A nanobody against a TerB family protein

The surface covered by this nanobody is a mostly helical patch on a TerB family tellurite resistance protein from Phaeodactylibacter sp., where hydrophobic side chains lie among charged ones. All structures and binding effects described here are computed, and none has been measured.

Target, possibly a single domain of the protein: MQHDWTYDEFSTFAMLYATSINTDVEPEDEELIRKRVDEATFRKMKEVFQNCSDIKCIDILRAYHDKYMADEPSRQRLLDDVRKLFEADEKYTNFERELVHMFKMVL

Starting nanobody: QVQLVESGGGLVQPGRSLRLSCAASGYSGNILLMAWYRQAPGKQRELVASILIAGRTEYADSVKGRFTISRDNGKNTVYLQMNSLKPEDTAVYYCNVPGLDYWGQGTQVTVSS

Here is the predicted structure of the unmutated complex.
Amino acid sequence: MQHDWTYDEFSTFAMLYATSINTDVEPEDEELIRKRVDEATFRKMKEVFQNCSDIKCIDILRAYHDKYMADEPSRQRLLDDVRKLFEADEKYTNFERELVHMFKMVL
Amino acid sequence: QVQLVESGGGLVQPGRSLRLSCAASGYSGNILLMAWYRQAPGKQRELVASILIAGRTEYADSVKGRFTISRDNGKNTVYLQMNSLKPEDTAVYYCNVPGLDYWGQGTQVTVSS
């Protein structure tokens, strides 16, 4: 049965997936995501992500739509977290673009 | 509202090829993930192939090496090139935008001598 994820778990999964669909993903990008949460959360979400087909990843994001992406404040929270995390990285706009694509897929 | 229109189906002999097309309209921007499914009589709808906006593809084991999914992002159109067709490929083929729960009416593919 599906585990009920916290925001930290959900946002970690979403960021991992967003970086994976951008062909420019590098080890330092993943390290920024790792530092955002405790180690147990990161390991859990990376394992889920690594065993996840693209269709399954989208199904998961949709399942959490009502909890974390249903309204503009919730979507802006996730976008702000990405901006804060990747602000110093020249790839910031690429990650933001992929998150916006994900929002459109589940809205 | 989003509409998905499949085309390209038909009756063909085993070993032949078909190319399916699916046009998505009513969707603003580029679609992240597009997929083909198929449903044979009396069976559940099953994934055939999917393709991400950046080009990453995934295939069902039963079609690997024979089918190729591709897309034209400028047109929000996805294609399925089906080579070396077999009778067991007979089904209604549907395109789908995973996560948005929209389905077209499908296009029939029949592989028979």

Numbering is sequential along each chain and follows no antibody scheme. At the start, binder L33, L47, S50 and P98 gather around target I55, while binder L32 and V97 rest on target M105. Binder R56 forms a salt bridge with target D54. Each step mutates the nanobody and is compared with the parent sequence, the best design up to that point.

1. Problem: What does L100P do in CDR3, the third binding loop? Solution: The modelled interaction gets stronger. Leucine only grazes target R62, and proline grazes both R62 and M105. Such light contacts explain little, though proline may help by stiffening the loop. L100P joins the parent sequence.

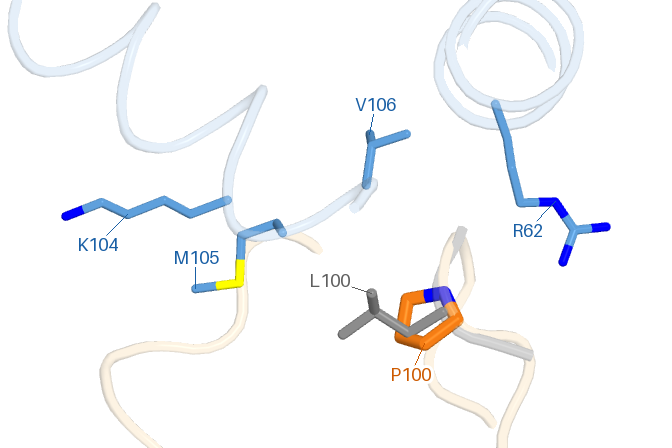
L100P near target R62 and M105, with the old side chain gray, the new one orange and target residues blue. Here and below, any dashes link polar atoms that lie close in one sampled model; a bond that most other predictions lack is treated as absent in the text.

2. Problem: How does N30Y in CDR1 affect the design? Solution: Predicted binding is about the same. Asparagine brushes target H101 and M105, whereas tyrosine settles against H101, and binder L33 gains contact with target I58. The extra packing brings no clear benefit, so N30 stays.

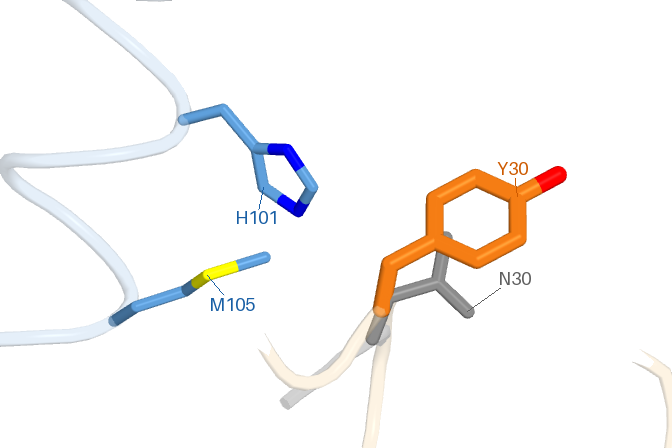
N30Y with target H101 and M105.

3. Problem: What follows from pairing L33N in CDR1 with P100I in CDR3? Solution: The variant is predicted to bind far more weakly, with no reliable placement on the target. In the parent sequence, L33 lies against target D54 and I55, and P100 skims R62 and M105. Either a polar group beside I55 or a looser CDR3 could be responsible. Neither mutation is kept.

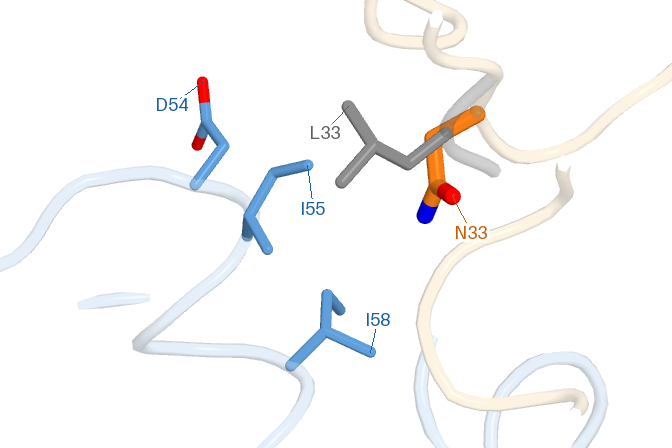
L33N, with the variant laid onto the earlier pose, beside target D54, I55 and I58.

4. Problem: How does CDR3 respond to P98F? Solution: The modelled interaction gets weaker. Proline lightly touches target I55 and I58. Phenylalanine lies against R62 and M105 instead, and its backbone takes over the hydrogen bond to R62 from binder G99. This suggests a shifted loop whose new packing does not repay the change. P98 stays.

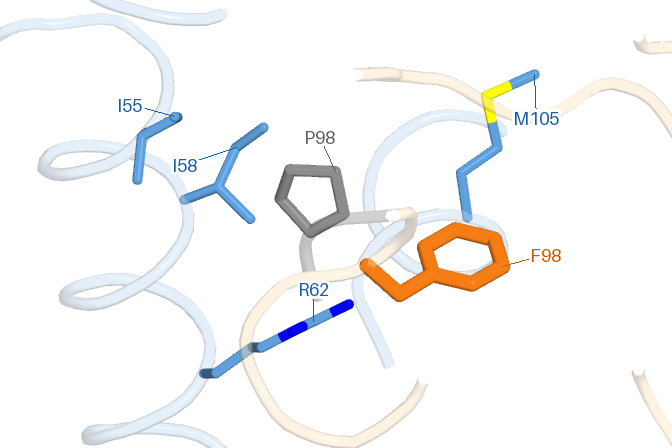
P98F among target I55, I58, R62 and M105.

5. Problem: What is the effect of L52W in CDR2? Solution: Predicted binding becomes much weaker. Leucine makes a hydrophobic contact with target I21, but with tryptophan the complex cannot be modelled with confidence. The double ring is probably too bulky for this space, and the mutation is dropped.

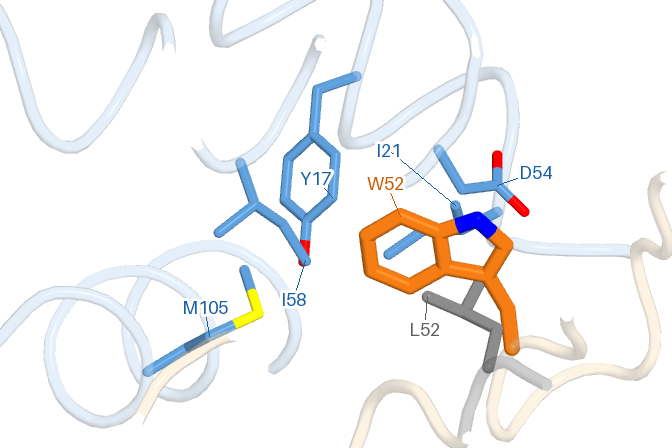
L52W near target Y17, I21 and D54.

6. Problem: What happens with S50M, also in CDR2? Solution: This design is expected to bind far more weakly. The small serine sits against target I55, and methionine leaves no dependable binding arrangement. A hydrophobic side chain might suit isoleucine chemically, but there seems to be no room for a long one. S50 remains.

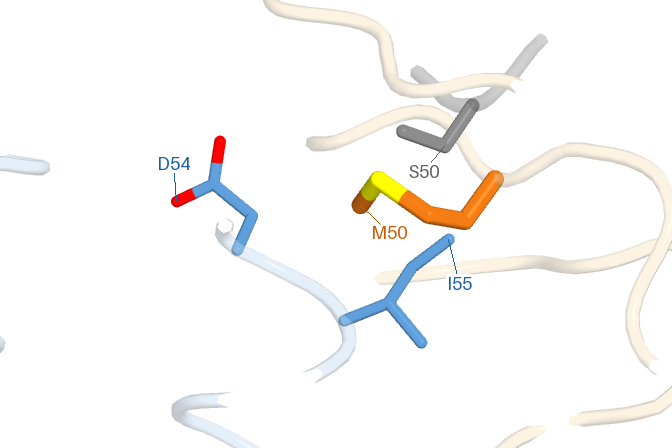
S50M beside target D54 and I55.

7. Problem: How do the CDR2 mutations L52F and E58L fare together? Solution: The modelled interaction gets much weaker, and the binder's position becomes uncertain. L52 normally rests on target I21. Binder E58 lies against target S53 and D54 and hydrogen-bonds to the D54 backbone. Leucine removes a close pairing of negative charges but cannot make that side-chain bond. The two effects cannot be separated here, and both mutations are discarded.

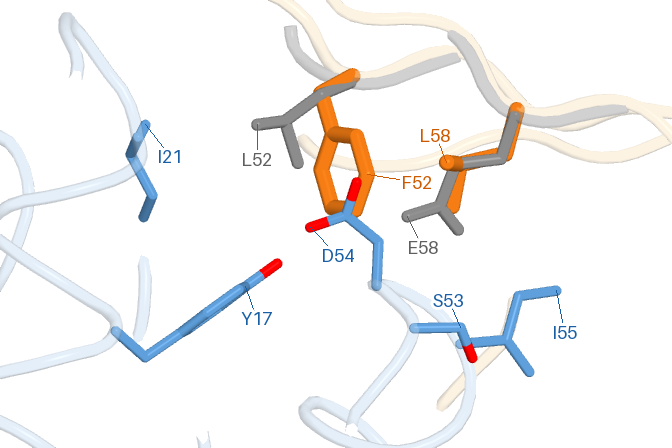
L52F and E58L, with the variant laid onto the earlier pose, near target I21, S53 and D54.

8. Problem: What comes of combining L33F in CDR1 with G99L in CDR3? Solution: The pair is predicted to bind much more weakly. F33 keeps leucine's contacts with target D54 and I55 and adds I58. L99 meets target I58, M105 and V106, while glycine's backbone hydrogen bond to R62 passes to binder P98. Added bulk at either site may distort the fit despite the extra contacts. The parent sequence is unchanged.

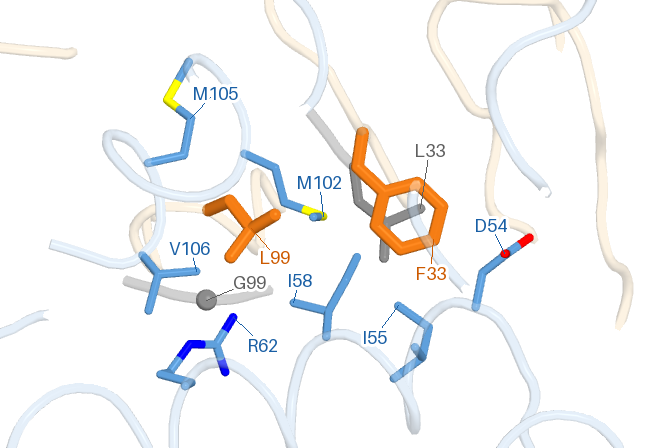
L33F and G99L with target D54, I55, I58, R62, M105 and V106.

9. Problem: What does L52F do alone? Solution: The modelled interaction is far weaker. Phenylalanine reaches beyond target I21 to Y17 and D54, and binder N30 and L33 also gain contacts. However, binder S50 loses its packing on target I55, and binder E58 its packing on D54. The ring appears to pry its neighbours away, which could be enough to account for step 7. L52 is retained.

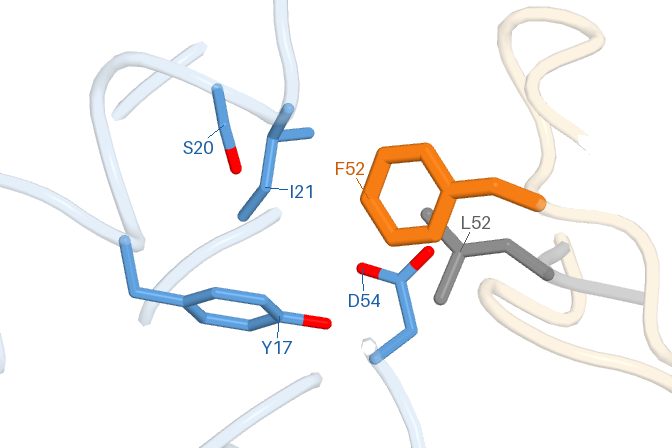
L52F with target Y17, S20, I21 and D54.

10. Problem: How does G99Y in CDR3 compare with the parent sequence? Solution: It is predicted to bind more weakly. Tyrosine lies on target M102 and M105 and hydrogen-bonds to the M102 backbone, but binder L32 loses its own contact with M102. The backbone bond to target R62 again moves from binder position 99 to P98. A side chain here seems to rearrange the interface, so glycine stays.

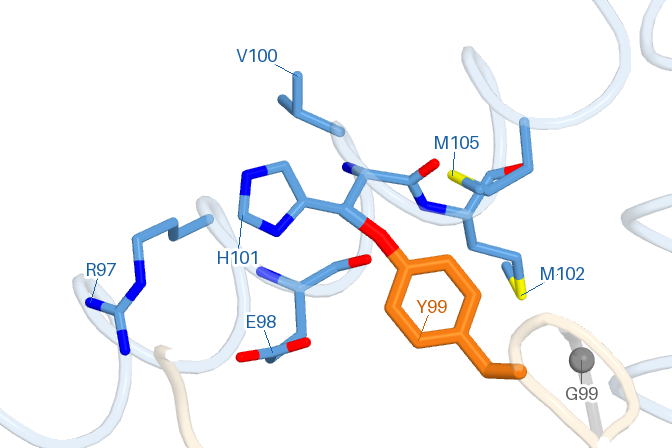
G99Y, with the old binder laid onto the new pose, near target H101, M102 and M105.

11. Problem: What results from L32P in CDR1 together with P100T in CDR3? Solution: The modelled interaction weakens. P32 trades leucine's contact with target M102 for H101 while keeping M105, and T100 presses on M105 where proline only grazes it. Binder Y27, A54 and V97 gain contacts, but binder R56 loses its hydrogen bond to the target S20 backbone. The losses may outweigh the gains, though neither mutation can be singled out. Both are dropped.

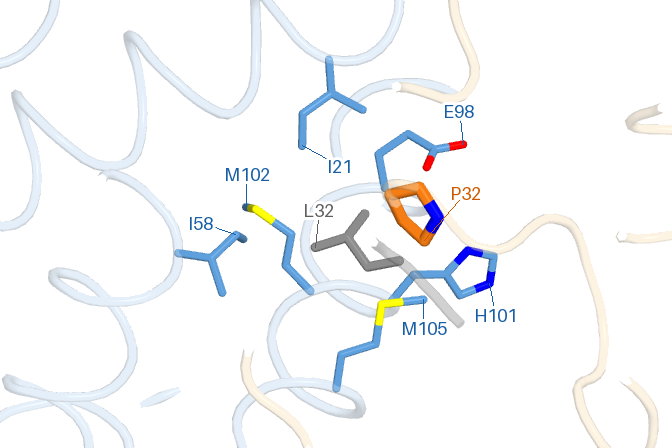
L32P with target H101, M102 and M105.

12. Problem: What does a negative charge in CDR1, from N30E, do? Solution: The modelled interaction is essentially unchanged. Asparagine skims target H101 and M105, and glutamate skims R97 and H101 without forming a salt bridge. Taken with step 2, this suggests a tolerant position at the edge of the site. N30 stays.

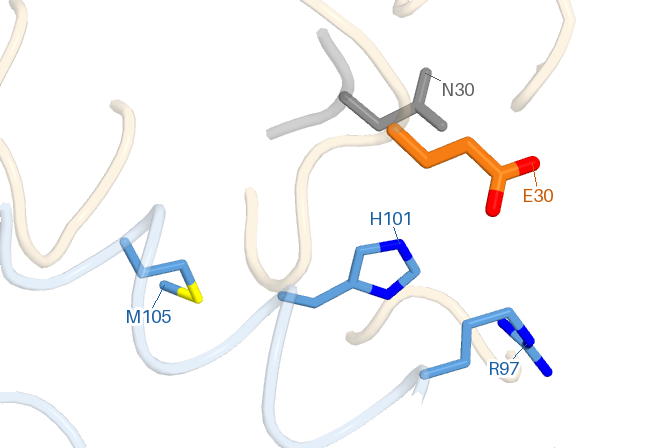
N30E near target R97, H101 and M105.

13. Problem: How does the design respond to S28D in CDR1 plus A54R in CDR2? Solution: It is predicted to bind more tightly. Serine has no steady contact, whereas D28 forms a salt bridge and a backbone hydrogen bond with target K104. Alanine barely reaches target I21 and N22. R54 lies along I21, hydrogen-bonds to N22 and forms a salt bridge with target E98, despite the like charge of target R97 nearby. Binder L32 and I53 also close onto target H101, and binder V97 onto M105. Charge pairing plausibly helps, though each mutation's share is unknown. Both enter the parent sequence.

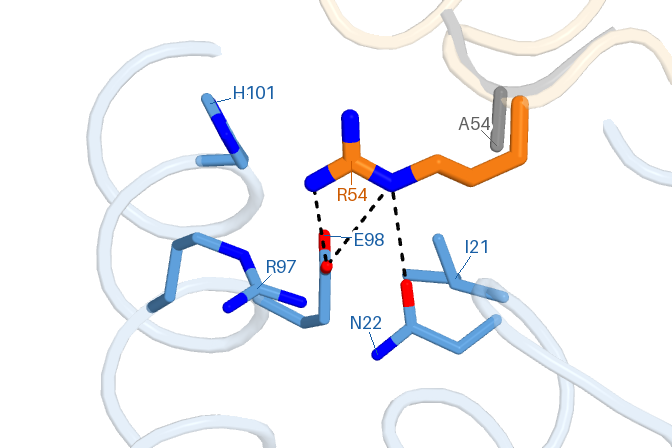
A54R with target I21, N22, R97 and E98.

14. Problem: What is the effect of G99D in CDR3? Solution: Predicted binding is much weaker. Aspartate touches target R62 and V106 but makes no salt bridge, and glycine's backbone bond to R62 shifts to binder P98. Farther off, binder D28 loses its backbone bond to target K104, and binder I53 and R54 lose their packing on H101 and I21. As with tyrosine, the side chain seems to unsettle the pose. G99 remains.

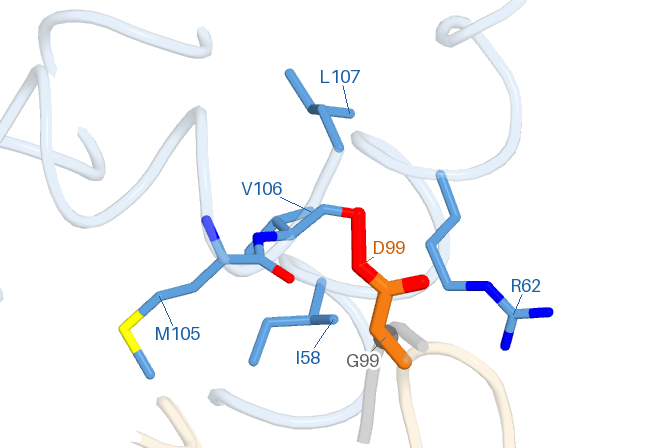
G99D among target I58, R62, M105 and V106.

15. Problem: What does Y27W do in CDR1? Solution: The modelled interaction gets stronger. Tyrosine hardly touches target K104 and M105, while tryptophan rests on both. Its broader ring probably covers the hydrocarbon stretch of the lysine and the methionine side chain more fully. Y27W is carried forward.

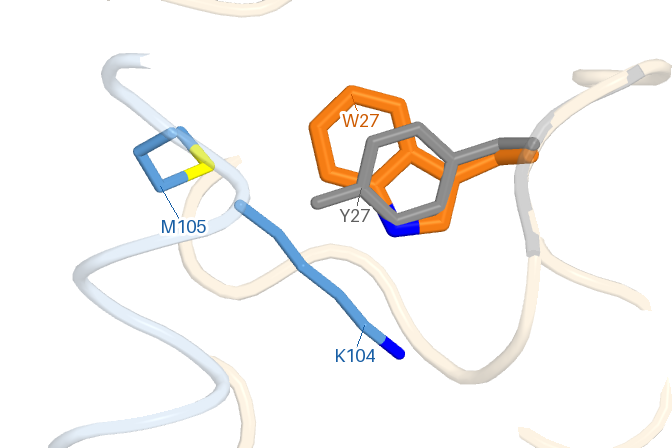
Y27W with target K104 and M105.

16. Problem: How does L33Q in CDR1 fare? Solution: The nanobody is expected to bind far more weakly, and no trustworthy complex emerges. Leucine sits against target D54 and I55, and a polar amide is likely a poor partner for I55. Since phenylalanine also appears in a much weaker variant, shape may matter as well as polarity. L33 stays.

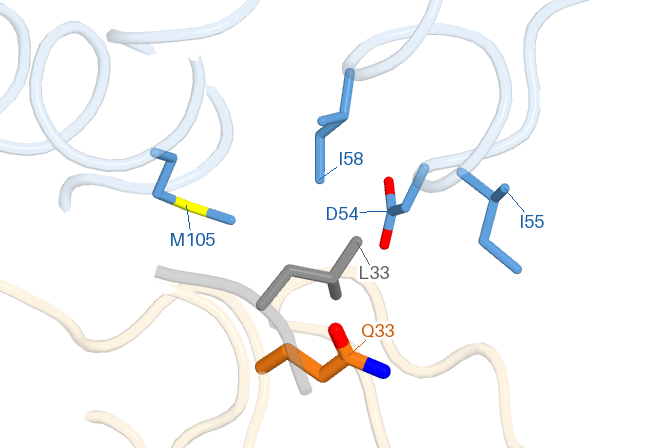
L33Q near target D54, I55 and I58.

17. Problem: What happens with L52Y in CDR2? Solution: The modelled interaction becomes far weaker. Leucine fits against target I21 and D54, whereas the tyrosine variant cannot be placed with confidence. Tryptophan, phenylalanine and tyrosine all behave as though this space is too tight for an aromatic ring. The mutation is rejected.

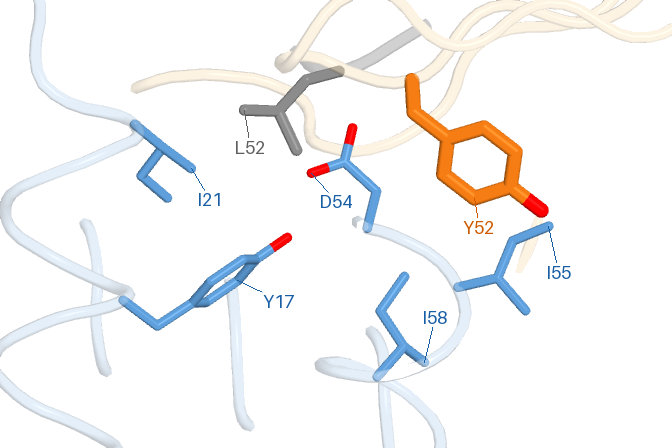
L52Y near target Y17, I21 and D54.

18. Problem: What follows from L32H in CDR1 with S50R in CDR2? Solution: The variant is predicted to bind much more weakly, with no convincing pose. L32 nestles among target I21, H101, M102 and M105, a largely hydrophobic setting that may not suit histidine. S50 just touches target I55, where arginine could crowd the interface as methionine seems to. Either mutation may be responsible, and neither is kept.

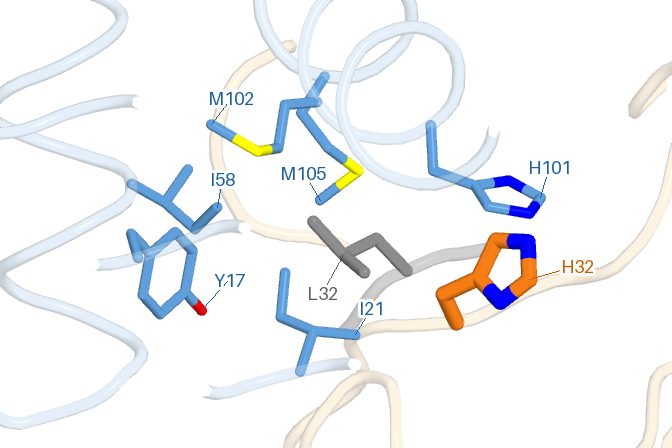
L32H, with the variant laid onto the earlier pose, among target I21, H101, M102 and M105.

19. Problem: How does P98K in CDR3 affect the design? Solution: The modelled interaction gets much weaker. Proline rests on target I55, while lysine moves to I58 and brings its positive charge near R62. Binder L33 and S50 gain packing, but W27 and D28 lose contacts with target K104, and L32 leaves H101. Repulsion may add to the cost of losing proline's compact shape, a loss shared with P98F. P98 stays.

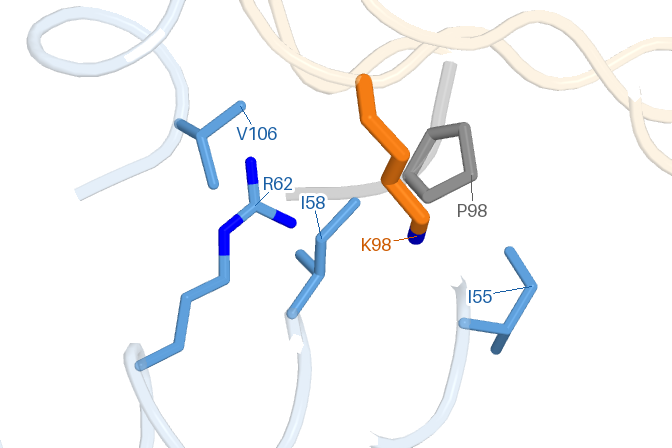
P98K, with the old binder laid onto the new pose, near target I55, I58 and R62.

The best design overall comes from step 15 and carries Y27W, S28D, A54R and L100P. It is predicted to bind far more tightly than the starting nanobody, with a confidently modelled interface.

Final nanobody: QVQLVESGGGLVQPGRSLRLSCAASGWDGNILLMAWYRQAPGKQRELVASILIRGRTEYADSVKGRFTISRDNGKNTVYLQMNSLKPEDTAVYYCNVPGPDYWGQGTQVTVSS

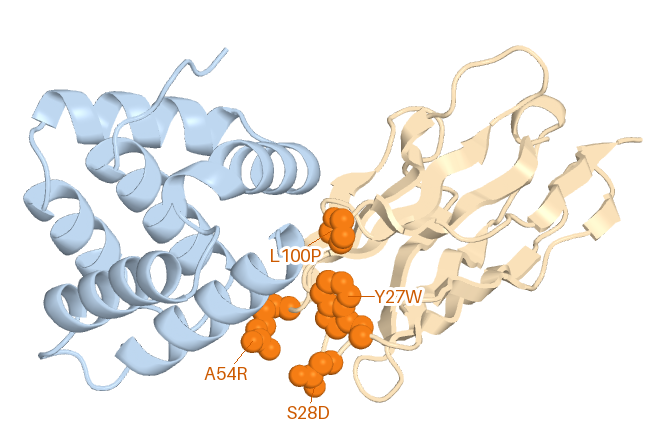
The whole final complex, with the target pale blue, the binder pale orange and the side chains that differ from the start as orange spheres.

The predictions favor compact side chains at the center of this interface: binder L32 against target I21, M102 and M105, L33 and P98 against I55, and L52 against I21 and D54. They also favor a small serine at binder position 50, glycine at 99 for its backbone bond to target R62, and proline at 100. Binder R56 and E58 supply polar contacts around target S20 and D54.

Larger or charged residues are favored toward the edges: binder W27 over target K104 and M105, and, as a pair, binder D28 beside target K104 and R54 beside target E98. Binder position 30 makes little difference. The predictions argue against aromatic rings at 52, a polar residue at 33, long side chains at 50 and replacing P98 or G99, even where the new residue adds contacts.